Target, a BON domain-containing protein from Planctomycetaceae: MDGNKTEVAGSVSESIEKVVEMRTGGSVRDLRVDVNDHLIIISGHTNTYYAKQLASHAALDAVEDRECVTVTNDIEVA

Starting antibody Fv, with its heavy chain (HC) and light chain (LC) each numbered sequentially: VH: EVQLQQSGAELVKPGASVKISCKASGYTFTSFYMNWVKQSRGKSLEWIGYINPGNGNTNYNQRFKGKATLTVDKSSSTAYIQLNSLTSEDSAVYYCARNPSLLPRVMEYWGQGTSVTVSS VL: DIVMTQTTSSLSASLGDRVTISCRASQDVIYLLNWYQQKPDGTVKLLLYYVLLLNSGVPSRFSGSGSGTDYSLTISNLEPEDIATYYCQQVRKRPSTFGGGTKLEIK

The predicted pose of the binder on its target:
């Protein structure tokens, strides 16, 4: 799904979520990104391990100091 | 409200050094990275680097290593850039800019800029 | 380094116009691209980050688009306060780099 509409993000979580959505081409259904301190949790549903793996890379690309951040990818692959 | 107040304009001779301050207020100084940006007259912006005020760690654009040194004073909530061995190429406006959390290269708040003029 | 190019260095438009400012990267920046406004007095503000995310307090007449190496900033219904120079910035790779700027003037 094309995510080309300009919008206001209310949080760092929403900012990273939008980047993941754009990078995965909307292929992760019910995508959620939660950021608490240095922990990033990604959840949703997709059909391929490629999209799941890309979501992790997208989240890491959006943050600085990726060595100080832990990504937990809870996306379910059907 | 977040404010970044920079020190005043500098007129300096070639070979000298200058130190520019950026006093932060309206937020927890140690929780956000501070970036520095150079703008030469009539030119684009160049990212110099950032400093994490919590631990003093820095990241520099390779083009500015040896030219610029970034430091902080936590007790006064002030960030500094020192420019060494000045030449006419260093004449520019220098900005400090603060990020949102975790996104240090997204420069949300900017100081007013400090003009440095190097004249021979 | 990733080179950011804004081919149009200066642009004149009338009040109420829709204006589009282009930015091209020397390699894919994967939506990690921001836009800044610099007023004539030197004041710099963040407009958009990550292509589509509007900074707090920025009017909704500003919008972003693009992917890969080609990105754009659009200002709908141009207002006098929009007289400024606009810069894109990539944040995919260090060092972060800026376009050369597009100066917007009102006829």
């Amino acid at each position: 799904m094309d995510g080309n509409k300009t919008e206001v993000a209310g949080s760092v979580s929403e900012s990273i979520e939008k980047v993941v959505e754009m990078r995965t081409g909307g292929s992760v259904r019910d995508l959620r990104v939660d950021v608490n301190d240095h922990l990033i949790i990604i959840s949703g549903h997709t059909n391929t391990y490629y999209a799941k793996q890309l979501a992790s890379h997208a989240a890491l690309d959006a943050v600085e100091d990726r060595e100080c951040v832990t990504v937990t990818n809870d996306i379910e692959v059907a | 409200e977040v404010q970044l107040q920079q020190s005043g304009a500098e007129l300096v001779k070639p070979g000298a050094s200058v130190k520019i301050s950026c006093k932060a207020s309206g937020y927890t100084f140690t929780s956000f990275y501070m970036n520095w940006v150079k703008q030469s007259r009539g030119k684009s912006l160049e990212w110099i680097g950032y400093i994490n005020p919590g631990n003093g760690n820095t990241n520099y654009n390779q083009r500015f290593k040896g030219k610029a040194t970034l430091t902080v004073d936590k007790s006064s909530s002030t960030a500094y850039i020192q420019l060494n061995s000045l030449t006419s190429e260093d004449s520019a406006v220098y900005y400090c800019a603060r990020n949102p959390s975790l996104l240090p290269r997204v420069m949300e708040y900017w100081g007013q800029g400090t003009s440095v003029t190097v004249s021979s | 380094d990733i080179v950011m190019t804004q081919t149009t260095s200066s642009l004149s438009a009338s009040l109420g116009d829709r204006v589009t400012i282009s930015c091209r990267a020397s390699q894919d920046v994967i939506y990690l691209l921001n836009w800044y406004q610099q007023k004539p007095d030197g004041t710099v503000k963040l407009l958009l980050y990550y292509v589509l995310l509007l900074n707090s307090g920025v009017p909704s007449r500003f919008s972003g688009s693009g992917s890969g190496t080609d990105y754009s900033l659009t200002i709908s219904n141009l207002e006098p306060e929009d007289i400024a120079t606009y810069y894109c910035q990539q944040v995919r790779k260090r060092p972060s780099t800026f376009g050369g700027g597009t100066k917007l003037e009102i006829k």

All structures and changes in binding described here were computed, not measured.

## Variant 1

LC L32->M and LC L52->I together came out behind the starting template in the prediction. In CDR-L1, L32 had packed against target helix residues V19 and D61, which methionine only grazed. In CDR-L2, I52 kept leucine's contacts with target N4, K5, K18 and M22 and its backbone hydrogen bond to E7. The looser fit of the flexible methionine was the likelier cause, though the pair could not establish that.

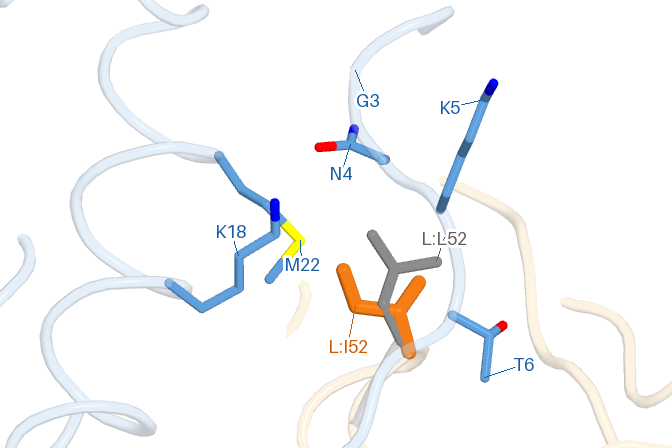
LC L52->I beside target N4, K5, K18 and M22, with the old side chain gray, the new one orange and the target blue. Dashes in these pictures mark polar contacts in a single prediction; a bond that most other predictions lack is treated as absent in the text.

## Variant 2

LC L53->Y had a strongly negative predicted effect. L53, in CDR-L2, had nestled against target A9, S15 and K18, where the N-terminal loop meets a helix. With tyrosine, the model could not place the binder reliably, so no new contacts could be read. The ring may have been too large for this spot.

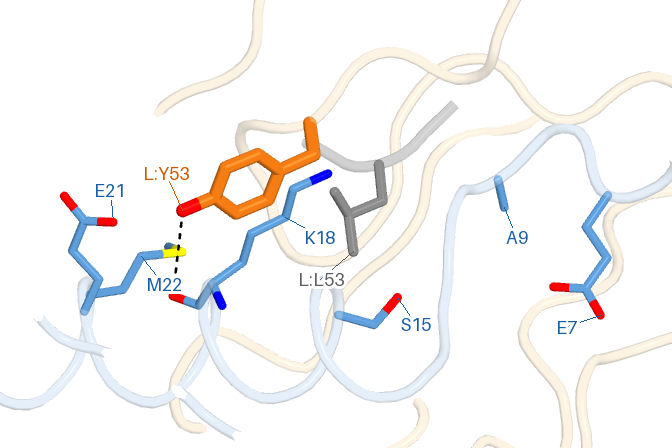
LC L53->Y near target A9, S15 and K18.

## Variant 3

With LC I30->F and LC L52->W, predicted affinity decreased sharply. F30, in CDR-L1, kept target R23 but lost D61. W52 still reached K18 and M22 but gave up N4, K5 and the backbone bond to E7. The binder shifted, and LC L53 and L54 lost contacts with the same target loop. Added bulk probably disrupted the pairing with that loop, although neither edit was isolated.

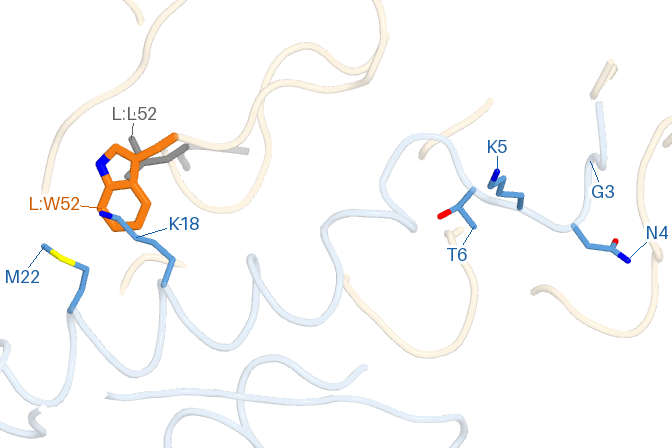
LC L52->W near target N4, K5, K18 and M22.

## Variant 4

LC L53->A was predicted to be very damaging. Alanine made no lasting contact where leucine had touched target A9, S15 and K18, and LC L52 and S63 lost their hold on target K5 and T6. Since both shrinking and enlarging residue 53 were costly, it seemed to fill a space of fairly definite size.

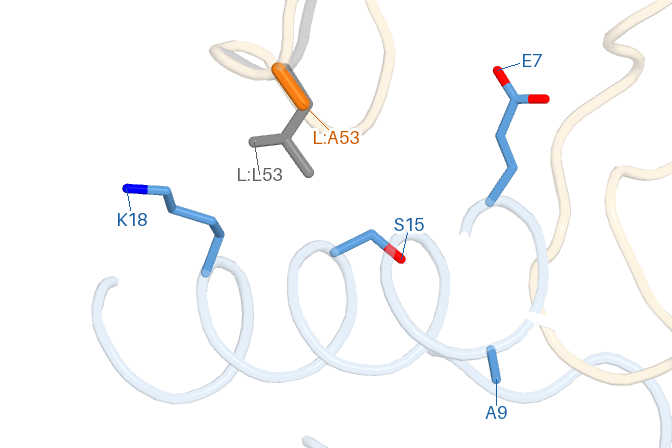
LC L53->A near target A9, S15 and K18.

## Variant 5

LC Y50->S fell far behind the template in the prediction. This CDR-L2 tyrosine had bridged two target helices, packing against V19 and A62 and hydrogen bonding to the A62 backbone. Serine bonded to target S15 instead, the binder moved, and LC L52 lost target N4 and K5. A hydroxyl alone apparently could not replace the ring's reach and nonpolar surface.

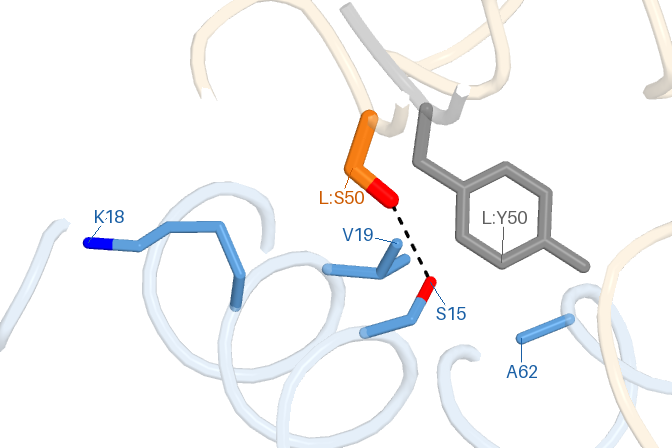
LC Y50->S near target S15, V19 and A62.

## Variant 6

HC Y33->I with HC L103->F left predicted affinity about unchanged. In CDR-H1, isoleucine traded tyrosine's hydrogen bond to target D65 for packing against E64. In CDR-H3, L103 had only brushed the target, whereas F103 reached a hydrophobic cluster of V12, V35, I40, V63 and V69 and formed a backbone bond with E64. Meanwhile, HC L102 lost target V12. Gains and losses may have cancelled, and the template was kept.

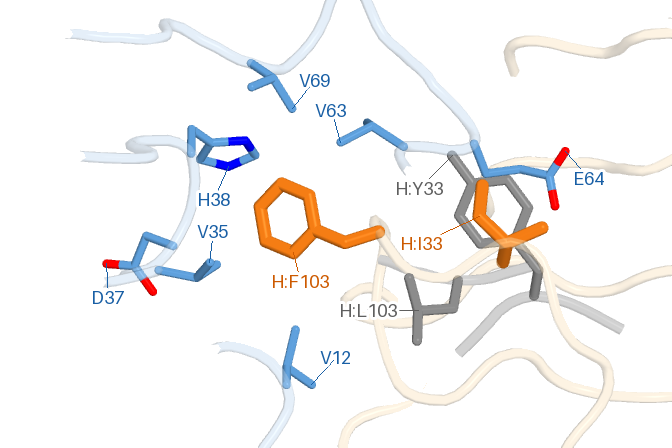
HC L103->F and HC Y33->I, with target V12, V35, V63, E64 and V69.

## Variant 7

HC Y33->W alone was predicted to be tolerated, with no real gain. Tryptophan lost the hydrogen bond to target D65 and scarcely met that residue. The bond therefore seemed to contribute little, as is common when water can satisfy both partners. This also made its loss a doubtful explanation for the flat result of variant 6.

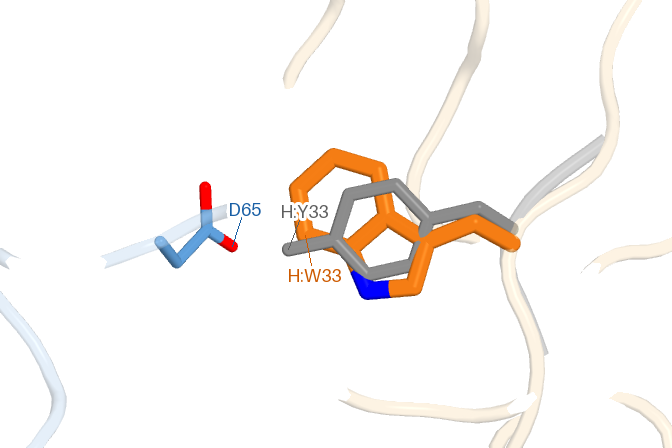
HC Y33->W beside target D65.

## Variant 8

The predicted effect of LC L53->M was negative, though milder than that of tyrosine or alanine. Methionine kept target K18 but lost A9 and S15. It is about as large as leucine but unbranched, which suggested that shape mattered here as well as size.

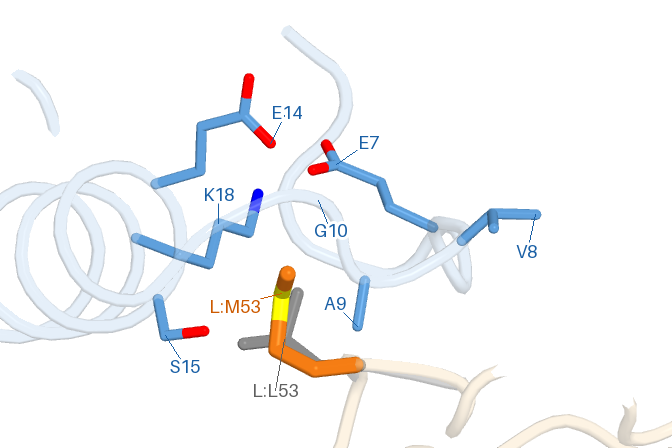
LC L53->M near target A9, S15 and K18.

## Variant 9

HC R105->H decreased predicted affinity. The CDR-H3 arginine had packed against target E64 and formed a salt bridge with it, while histidine made only glancing contact. Several LC contacts also disappeared. Shorter and mostly uncharged at neutral pH, histidine was probably a poor match for this acidic loop.

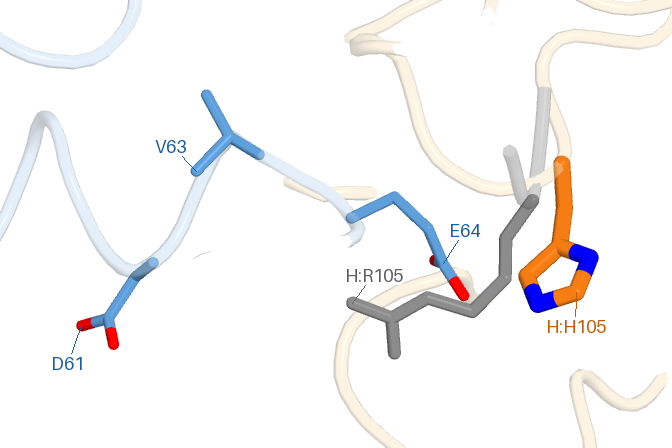
HC R105->H near target D61, V63 and E64.

## Variant 10

LC L52->I, this time alone, came out ahead in the prediction and became the new template. Its contacts with target N4, K5, E7, K18 and M22 matched leucine's, so they did not explain the gain. Elsewhere, LC L53 gained target E7 and HC L103 gained V12. Isoleucine branches close to the backbone and favors extended conformations, which may have suited the pairing with the target loop. The result also pointed to LC L32->M as the liability in variant 1.

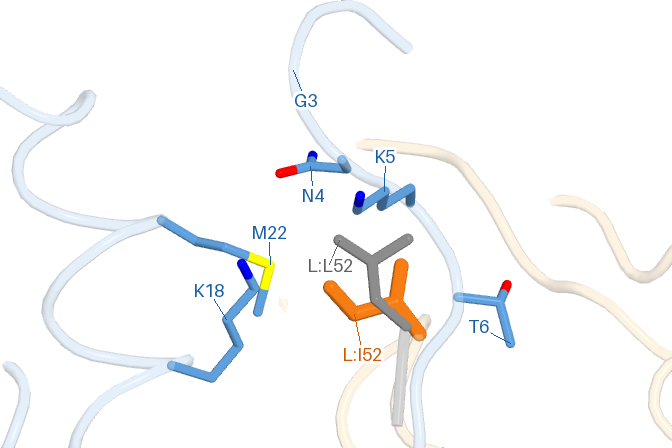
LC L52->I beside target N4, K5, K18 and M22.

## Variant 11

HC R105->P with HC V106->F was predicted to be damaging. Proline lost the salt bridge and hardly reached target E64, while neither residue at 106 made a stable target contact. LC I52 also lost its backbone bond to target E7. Proline removes a charge and restricts the backbone, but the larger F106 could also have reshaped CDR-H3.

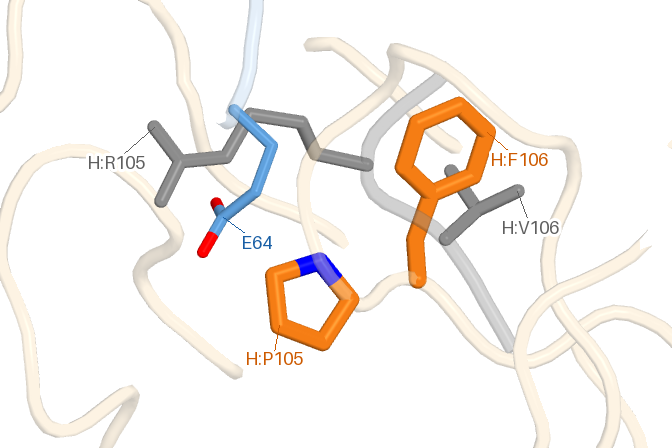
HC R105->P and HC V106->F near target E64, with the old binder laid onto the new pose.

## Variant 12

Predicted affinity increased with HC N55->S and HC P104->L, and both edits entered the template. Residue 55, in CDR-H2, had no persistent target contact before or after. In CDR-H3, P104 had only skimmed target A62 and E64, whereas leucine packed against V12, S15 and I16 on a helix. Covering this largely nonpolar patch was the likely benefit, though the edit was not tried alone. The gain came even though HC R105 lost its salt bridge to target E64.

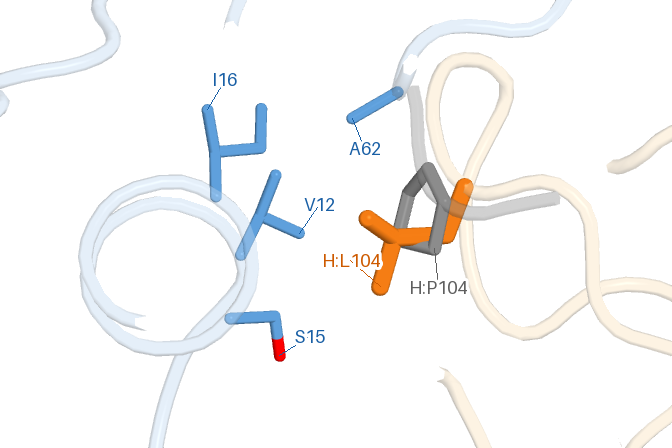
HC P104->L beside target V12, S15 and I16.

## Variant 13

The reversion LC I52->L was neutral in the prediction. Leucine lost target K18 but kept N4, K5, M22 and the backbone bond to E7. Isoleucine stayed in the template, but its earlier advantage appeared to be modest or to depend on the rest of the binder.

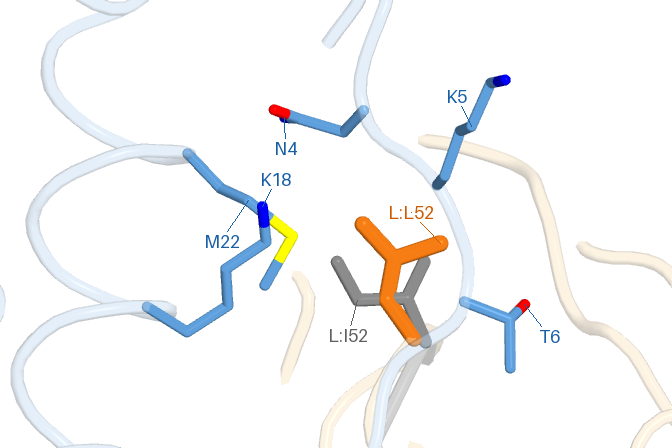
LC I52->L near target N4, K5, K18 and M22.

## Variant 14

Combining HC R105->F with LC Y31->F had a negative predicted effect. In this template, R105 hydrogen bonded to the backbone of target D61 and lay along A62, V63 and E64. Phenylalanine, which has no side-chain donor, kept only E64. In CDR-L1, F31 packed against target M22 and R23 as tyrosine had, so suspicion fell on the HC edit.

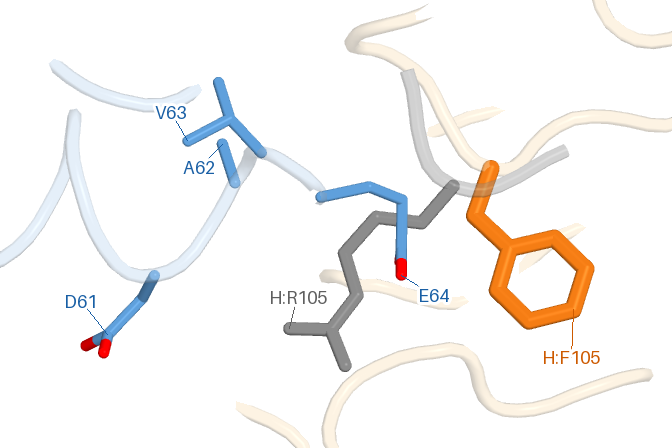
HC R105->F near target D61, A62, V63 and E64.

## Variant 15

LC I30->L with LC L53->Y came out far behind in the prediction. L30 kept target R23 but lost D61, as F30 had. Y53 retained only K18 of leucine's partners, losing E7, A9 and S15, and hydrogen bonds from HC R105 and LC Y49 also vanished. Given variant 2, the tyrosine could plausibly account for the drop, leaving the cost of L30 unknown.

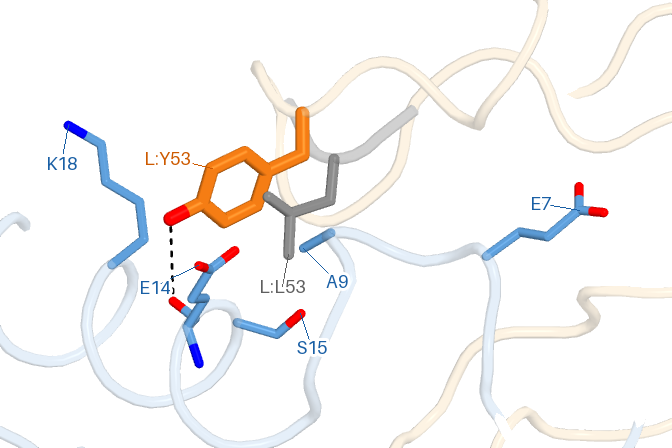
LC L53->Y near target E7, A9, S15 and K18.

## Variant 16

LC Y31->F with LC I52->L was predicted to be tolerated but brought no advantage, and neither edit was kept. F31 again held target M22 and R23, and L52 again lost K18. Because the reversion alone had been neutral, the hydroxyl of Y31 seemed dispensable. That strengthened the case against HC R105->F in variant 14.

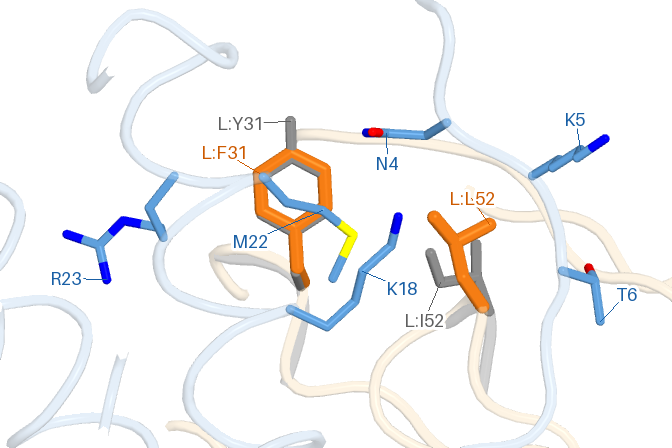
LC I52->L and LC Y31->F, with target N4, K5, K18, M22 and R23.

## Variant 17

HC R105->K was predicted to be advantageous and was carried forward. Lysine kept the hydrogen bond to the target D61 backbone and the packing along A62, V63 and E64, while HC Y50 regained a hydrogen bond to E64. Unlike histidine, proline or phenylalanine, it preserved a long, flexible, positively charged side chain. Its smaller tip may have fitted better, though its own contacts did not distinguish it from arginine.

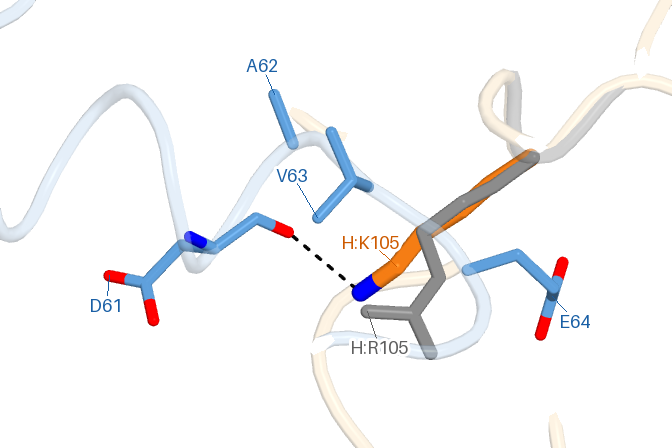
HC R105->K beside target D61, A62, V63 and E64.

## What the target wants

The best design overall was variant 17, carrying LC L52->I, HC N55->S, HC P104->L and HC R105->K. It had a confidently modelled interface and came out far ahead of the starting Fv in predicted affinity.

Final sequence: VH: EVQLQQSGAELVKPGASVKISCKASGYTFTSFYMNWVKQSRGKSLEWIGYINPGSGNTNYNQRFKGKATLTVDKSSSTAYIQLNSLTSEDSAVYYCARNPSLLLKVMEYWGQGTSVTVSS VL: DIVMTQTTSSLSASLGDRVTISCRASQDVIYLLNWYQQKPDGTVKLLLYYVILLNSGVPSRFSGSGSGTDYSLTISNLEPEDIATYYCQQVRKRPSTFGGGTKLEIK

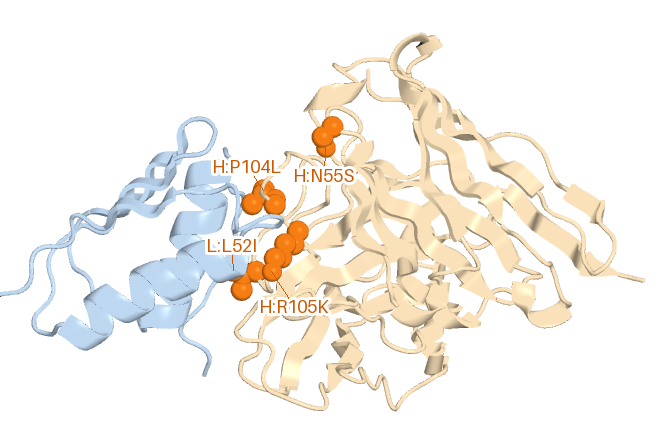
The final complex, with the target pale blue, the binder pale orange and the side chains that differ from the start as orange spheres.

The predictions favored a closely fitted CDR-L2. LC residues 52 and 54 formed backbone bonds with target E7, while framework LC S63 and G64 held target T6. LC 52 suited isoleucine or leucine, and LC 53 preferred leucine to every replacement tried. LC Y50 supplied a long aromatic side chain between target V19 and A62. In CDR-L1, the predictions supported an aromatic ring at LC 31 against target M22 and R23, and gave no reason to replace LC I30 or L32.

In CDR-H3, they favored leucine at HC 104 against the nonpolar patch at target V12 and I16, with the caveat that it arrived alongside HC S55. HC 105 suited a long, positive side chain, preferably lysine, next to target D61 through E64. HC Y50 and LC R94 provided further polar partners for E64, while HC 33 was more forgiving.

The changes to avoid, on these predictions, were resizing or unbranching LC 53, shrinking LC 50, adding aromatic bulk at LC 30 and 52 together, and placing a ring at HC 105.